Side-chain swaps in a minibinder against an AraC family protein

Target, the AraC family transcriptional regulator N-terminal domain-containing protein of Pseudoalteromonas phenolica: MRFDLQARHQHIDKLVENKLSFDSDDAKLSIYDTYESGFNVPLSSGNVLFCGMLQGKKVMHVETCDYHHDFLPNESFVLAPNQTVHIDFPDASKPTPTTCLAIEISTEKLTDIAQRLNI

Starting binder, 66 residues: MVEEELKRLLKYMKKDMNPDPGAGIIFFRDDRKEFVEVFRRLMRLISDSLAKSVGPSFFYFIRRRR

This is the structural model for those sequences.
């Protein structure tokens, strides 16, 4: 049942940033796979996006000037609501896709959590 | 701990509301096991129902990927 994550490679809608999501009232957990090299792929969300890298490499362009960050396995990145970043996938392939996790949560829910934790 | 990771997330959110160009926050974890456990604990703090629905097998499975 839970190991059907391997089957996600059988239902590829997109070769770049193919998304499998698990939804609830409070949040969304997604796994993204990229199976071919890509560049300048936009990423944005209406919610806060907490991303974690599992495999491969992303090059994150955080603004329009020639500024960028490497995003490597076991690293996490936070994207604010309605901010856009552009991503290059230099190392993605079908044998070794670039894979990341994302948690999507509303600013309202984060504020509620922060108040509960007194932060 | 999970509270530290939530505080870091909120710090990013506040920083982006008062933008400092080029300000992305990348968190590092040396160990895949620790990285996945932090993600699991953060998910439980954010949405216990989602964490229950995916179950521990999900995070165990992704821990084996490098």
């Amino acid at each position: 049942m839970r190991f059907d994550l391997q089957a996600r490679h059988q239902h590829i809608d997109k070769l770049v940033e193919n998304k499998l999501s698990f939804d609830s009232d409070d949040a969304k957990l997604s796994i993204y796979d990229t199976y071919e090299s890509g560049f300048n792929v936009p990423l944005s969300s209406g919610n806060v996006l907490f991303c974690g890298m599992l495999q491969g490499k992303k090059v994150m362009h955080v603004e329009t000037c020639d500024y960028h960050h490497d995003f490597l396995p076991n690293e996490s990145f936070v994207l604010a609501p309605n901010q856009t970043v552009h991503i290059d996938f230099p190392d993605a392939s079908k044998p070794t896709p670039t894979t990341c996790l994302a948690i999507e949560i509303s600013t309202e829910k984060l504020t509620d959590i922060a108040q509960r934790l007194n932060i | 701990m999970v509270e530290e990771e939530l505080k870091r997330l909120l710090k990013y959110m506040k920083k982006d509301m008062n933008p400092d160009p080029g300000a992305g926050i990348i968190f590092f974890r040396d160990d895949r096991k620790e990285f996945v456990e932090v993600f699991r604990r953060l998910m439980r703090l954010i949405s216990d129902s989602l964490a229950k629905s995916v179950g521990p097998s999900f995070f165990y499975f992704i821990r084996r990927r490098r």

The site spans target strands bearing Leu29, Phe50, Leu54, Leu101 and Ile103, along with neighbouring helices and loops. The binder meets it with four helices and a strand. All structures and changes in binding here come from computation, not measurement. Each design is made from the current lead, initially the starting binder, and compared with it.

Q: Is predicted binding better after R65Y, or not?

A: Not better; about the same. Binder Arg65, in the tail, sits near the like-charged target Arg8. Tyrosine hydrogen-bonds to that arginine and rests against target Leu54 and Gln55, but binder Arg32 loses its hold on Leu54, perhaps cancelling the gain. The lead stays.

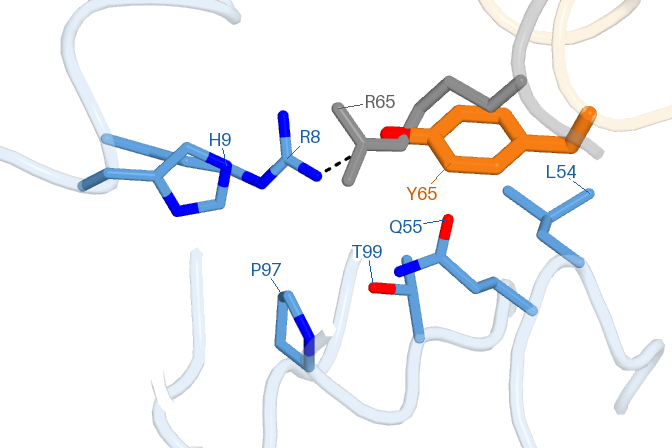
R65Y, with the old side chain gray, the new one orange, and target residues including Arg8, Leu54 and Gln55 blue. Throughout, dashed lines are the polar contacts of just the one model drawn; some don't hold up in repeat predictions, and the text doesn't count them.

Q: If you try L9A, what outcome do you anticipate?

A: Essentially no predicted change, so the swap is not kept. Leu9, in the binder's first helix, lies against target Phe50, which alanine hardly reaches. That contact seems dispensable.

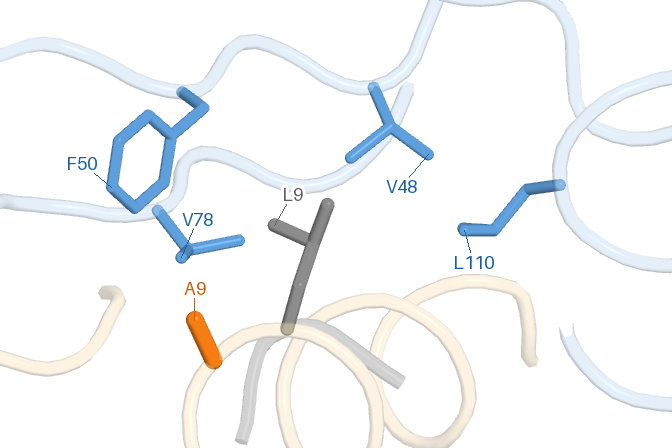
L9A beside target Val48, Phe50 and Val78.

Q: How would binding shift if the binder took on F58D?

A: It is expected to weaken. Phe58, in the binder's fourth helix, touches target Leu5 and Leu29. The variant cannot be placed reliably, plausibly because a charged carboxylate is costly to bury among leucines.

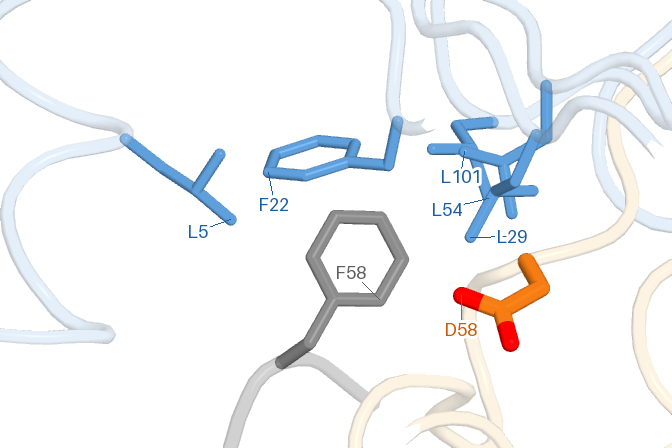
F58D overlaid on the earlier pose, near target Leu5 and Leu29.

Q: How does D16N/F35D alter the way the binder recognises the target?

A: Predicted recognition worsens. In the lead, first-helix Asp16 meets target Ala80, and second-helix Phe35 covers target Gly52, Leu54 and Asn74. The variant's position is uncertain. Losing the ring is a likely cause, but neither swap is tested alone.

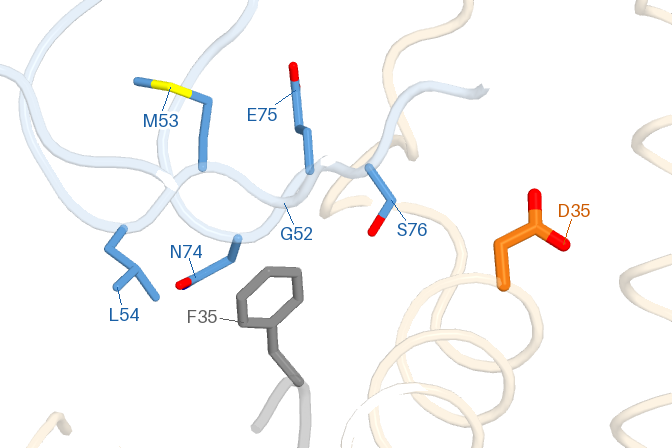
F35D overlaid on the earlier pose, near target Gly52, Leu54 and Asn74.

Q: Is the L45N/I46K variant predicted to improve on the current lead?

A: No, a step backward. On the binder's second helix, Leu45 contacts target Ile113 and Leu117, while Ile46 contacts target Ile105. No dependable complex emerges with the polar replacements, which probably suit this greasy patch poorly, though either could be responsible.

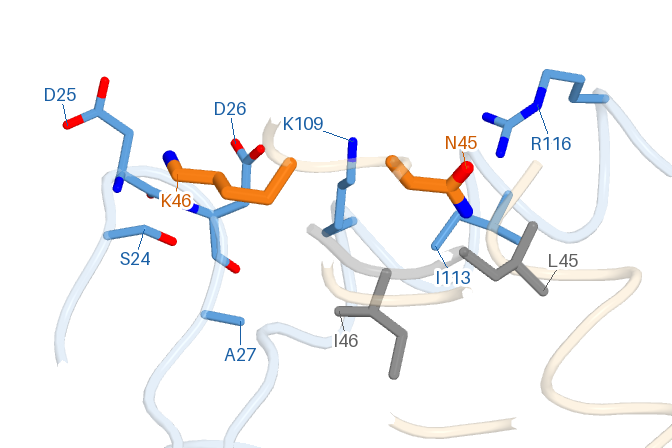
L45N/I46K overlaid on the earlier pose, near target Asp26, Lys109 and Ile113.

Q: Is modelled binding better after F35Y, or not?

A: Not. It's worse. Binder Phe35 gains only a hydroxyl, yet the placement becomes unreliable. The spot by target Gly52 and Leu54 may lack room or a partner for a polar group, consistent with the aspartate design.

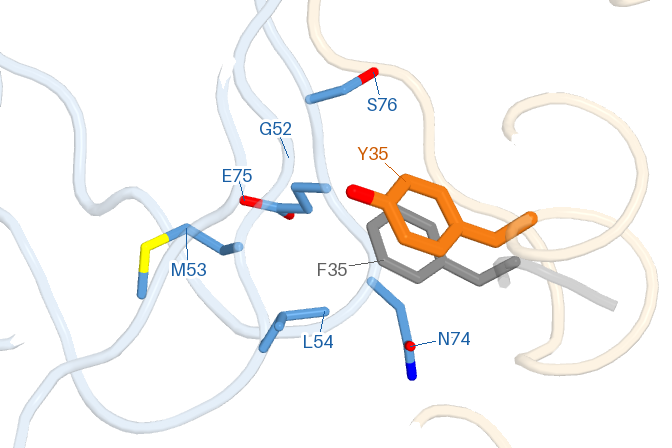
F35Y beside target Gly52, Leu54 and Asn74.

Q: What would you anticipate from I26T/V54A?

A: A predicted decline. Ile26, on the binder's strand, touches target His69 and Glu75. Val54, in its third helix, touches target Phe22 and hydrogen-bonds through its backbone to target Arg2. Both swaps remove nonpolar surface, but their effects cannot be separated, and the new contacts are uncertain.

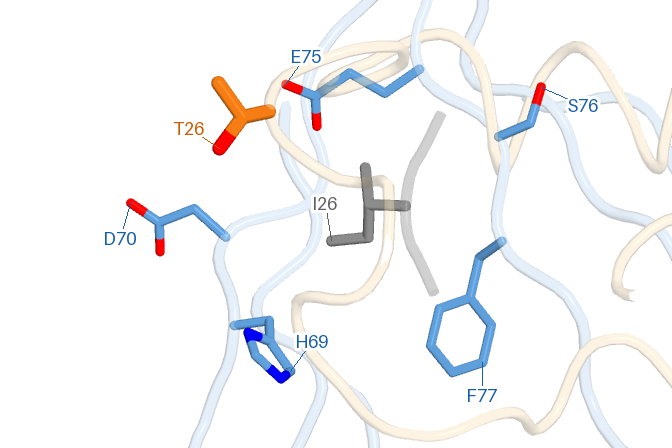
I26T overlaid on the earlier pose, near target His69 and Glu75.

Q: How would binding shift with L10M?

A: It would likely weaken, by the prediction. Leu10, in the binder's first helix, leans on target Ile119, and the variant has no trustworthy placement. Methionine is also hydrophobic, so leucine's branched shape may matter.

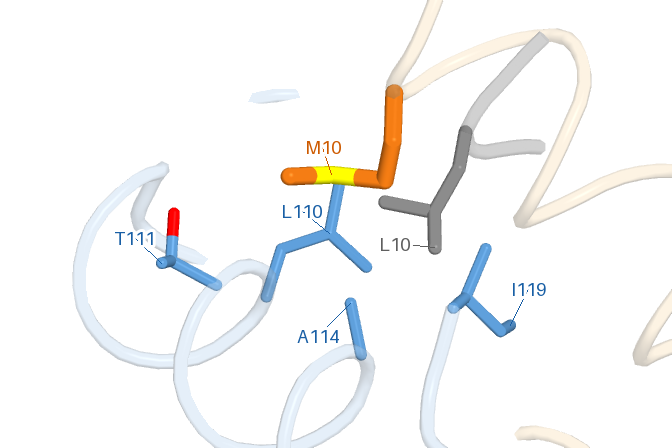
L10M beside target Leu110, Ala114 and Ile119.

Q: How does L9F alter recognition of the target?

A: Computed recognition worsens, and the starting binder remains the lead. How this variant docks is unclear. Since alanine is tolerated here, a ring probably crowds the space beside target Phe50.

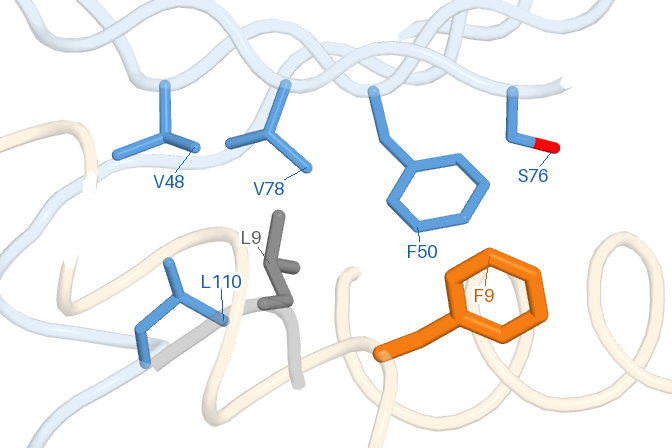
L9F overlaid on the earlier pose, near target Phe50 and Val78.

Q: Would you say D30M is predicted to improve on the current lead?

A: Yes, a large improvement, and it becomes the lead. Binder Asp30, in a loop, only grazes target Asn74, whereas Met30 forms a backbone-to-backbone hydrogen bond with it. The binder shifts: its Asp16 and Gly24 bond to the backbone of target Ala80, and its Ile25 meets target Val62, while its Ile26 and Arg32 give up some contacts. Removing the charge may let the strand settle against the target; the contacts show no role for the methionine side chain itself.

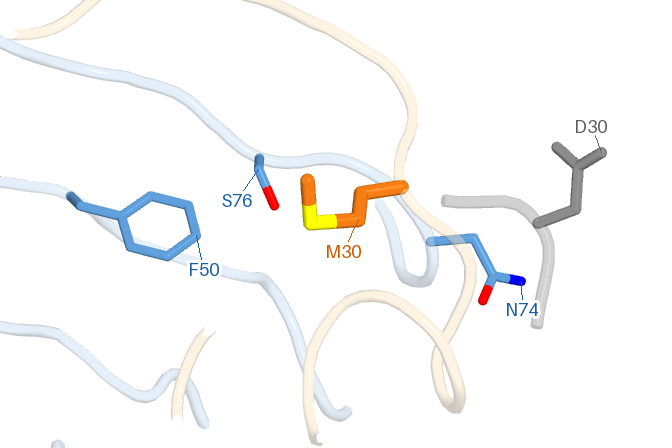
D30M near target Phe50, Asn74 and Ser76, with the old binder overlaid on the new pose.

Q: Is predicted binding better after R66Q, or not?

A: Not better; essentially unchanged, so the lead stands. The binder's terminal Arg66 has no lasting contact, and glutamine merely brushes target Leu54 and Gln55, apparently too lightly to matter.

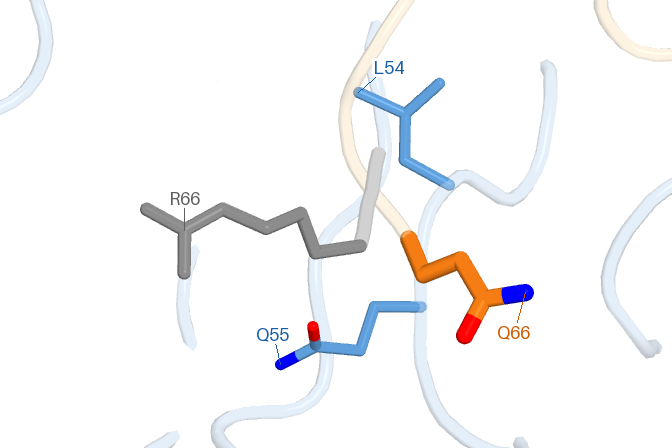
R66Q near target Leu54 and Gln55, with the old binder overlaid on the new pose.

Q: If you try L45I, what do you anticipate?

A: A decline in computed binding. Both side chains touch target Ile113, but the backbone hydrogen bond from binder position 45 to target Arg116 disappears. Contacts with target Ile119 and Ile103 are also lost, although others form. Isoleucine branches nearer the backbone and may seat the helix differently.

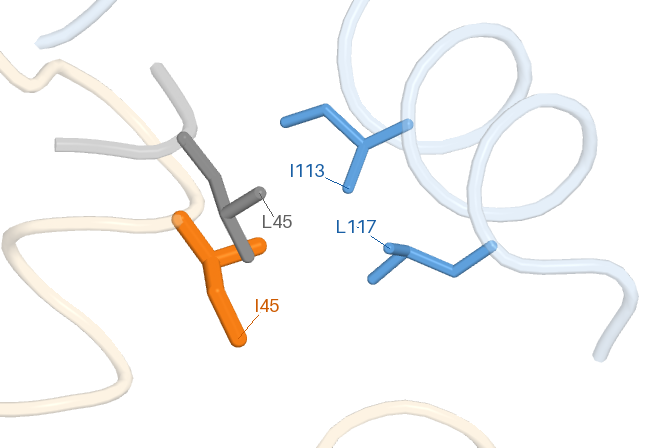
L45I beside target Ile113 and Leu117.

Q: How would binding shift if the current lead, carrying Met30, took on R65Y?

A: It is expected to strengthen, and the swap is kept. Binder Arg65 has no stable partner in this lead. Tyrosine again reaches target Arg8, Leu54 and Gln55, and now also touches and hydrogen-bonds to target Thr99. That extra contact in the shifted pose may explain why a previously neutral swap helps.

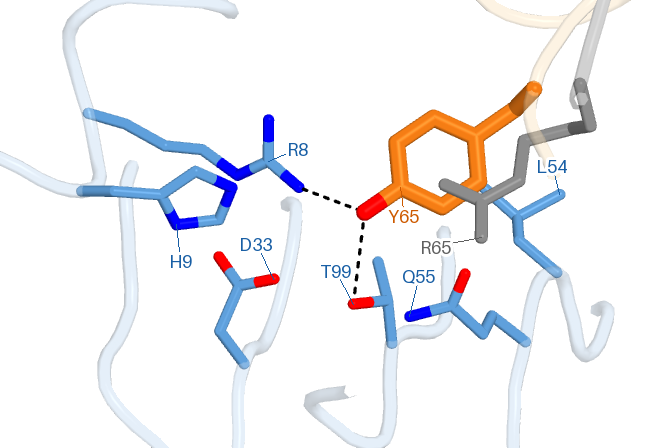
R65Y beside target Arg8, Leu54, Gln55 and Thr99.

Q: How does E3Y alter recognition?

A: Modelled recognition worsens. Neither residue at this first-helix position keeps contact with the target. Binder Asp16 loses its hydrogen bond to target Ala80, but the contacts do not explain why.

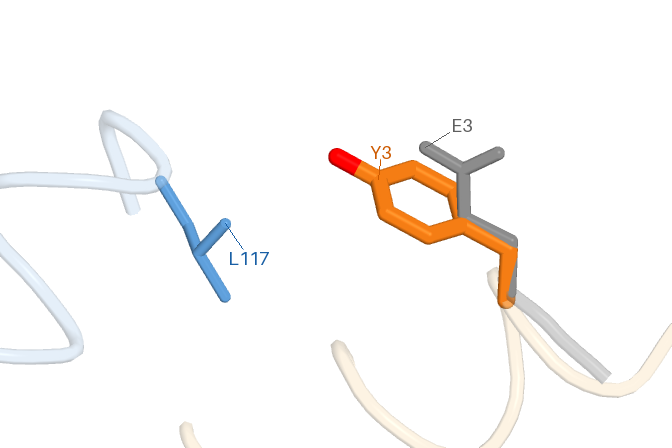
E3Y with target Leu117.

Q: Is the G24F variant predicted to improve on the current lead?

A: No, a large step backward. The ring gains contacts with target Met60, Val62, Phe77 and Val85, but both binder Gly24 and Asp16 lose their hydrogen bonds to target Ala80. Glycine probably permits a loop shape worth more than the added packing.

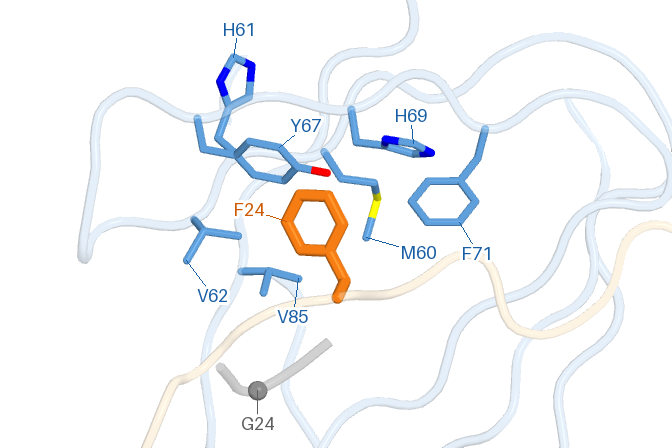
G24F near target Met60, Val62 and Val85, with the old binder overlaid on the new pose.

Q: Is predicted binding better after F59W/F61S, or not?

A: Better, yes, and both swaps are kept. In the binder's fourth helix, Phe61 lies against target Leu5 and Gln6; serine instead touches target Phe3 and hydrogen-bonds to the Leu5 backbone. Binder Ser57 gains a bond to the target's Phe3 backbone, while binder Tyr65 loses its bond to target Arg8. Binder Trp59 just skims target Leu101, where Phe59 has no steady contact. The small serine may let the helix approach more closely, but neither swap is isolated.

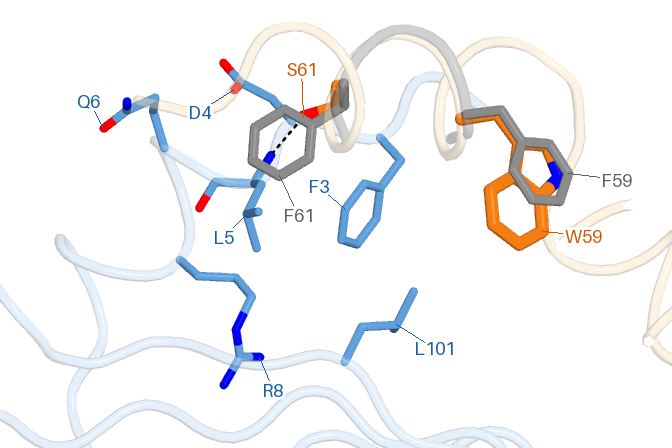
F59W/F61S beside target Phe3, Leu5, Gln6 and Leu101.

The best design carries D30M/F59W/F61S/R65Y, has a confidently modelled interface, and is predicted to bind far better than the start: MVEEELKRLLKYMKKDMNPDPGAGIIFFRMDRKEFVEVFRRLMRLISDSLAKSVGPSFWYSIRRYR

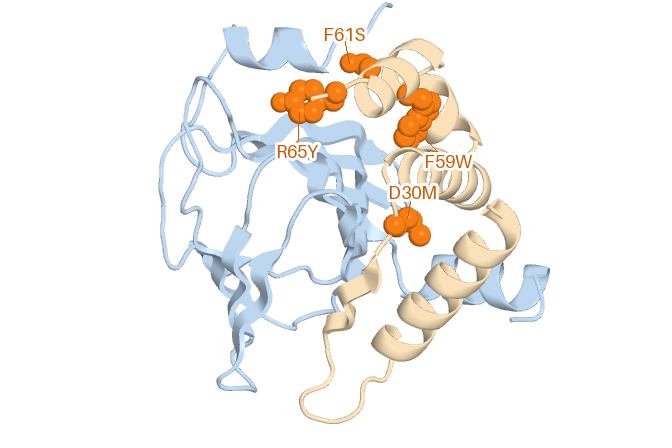
The whole final complex, target pale blue and binder pale orange, with the side chains changed from the start as orange spheres.

The predictions favor a hydrophobic core on the binder: Phe35 over target Gly52 and Leu54, Phe58 by target Leu29, and Leu10 and Leu45 by target Ile113. Binder Ile46 appears to belong too, though it is swapped only in a pair, and binder Phe39 and Leu42 cover target Phe50 but are untested.

Around that core, they favor hydrogen bonds to the target's backbone from Asn74 to Ala80, with glycine at binder position 24 and methionine rather than aspartate at 30. With Met30 present, they favor binder Tyr65 reaching target Thr99, and binder Trp59 and Ser61 as a pair.

They disfavor charged or polar groups in the core, rings at binder positions 3, 9 and 24, and even the conservative swaps L10M, F35Y and L45I.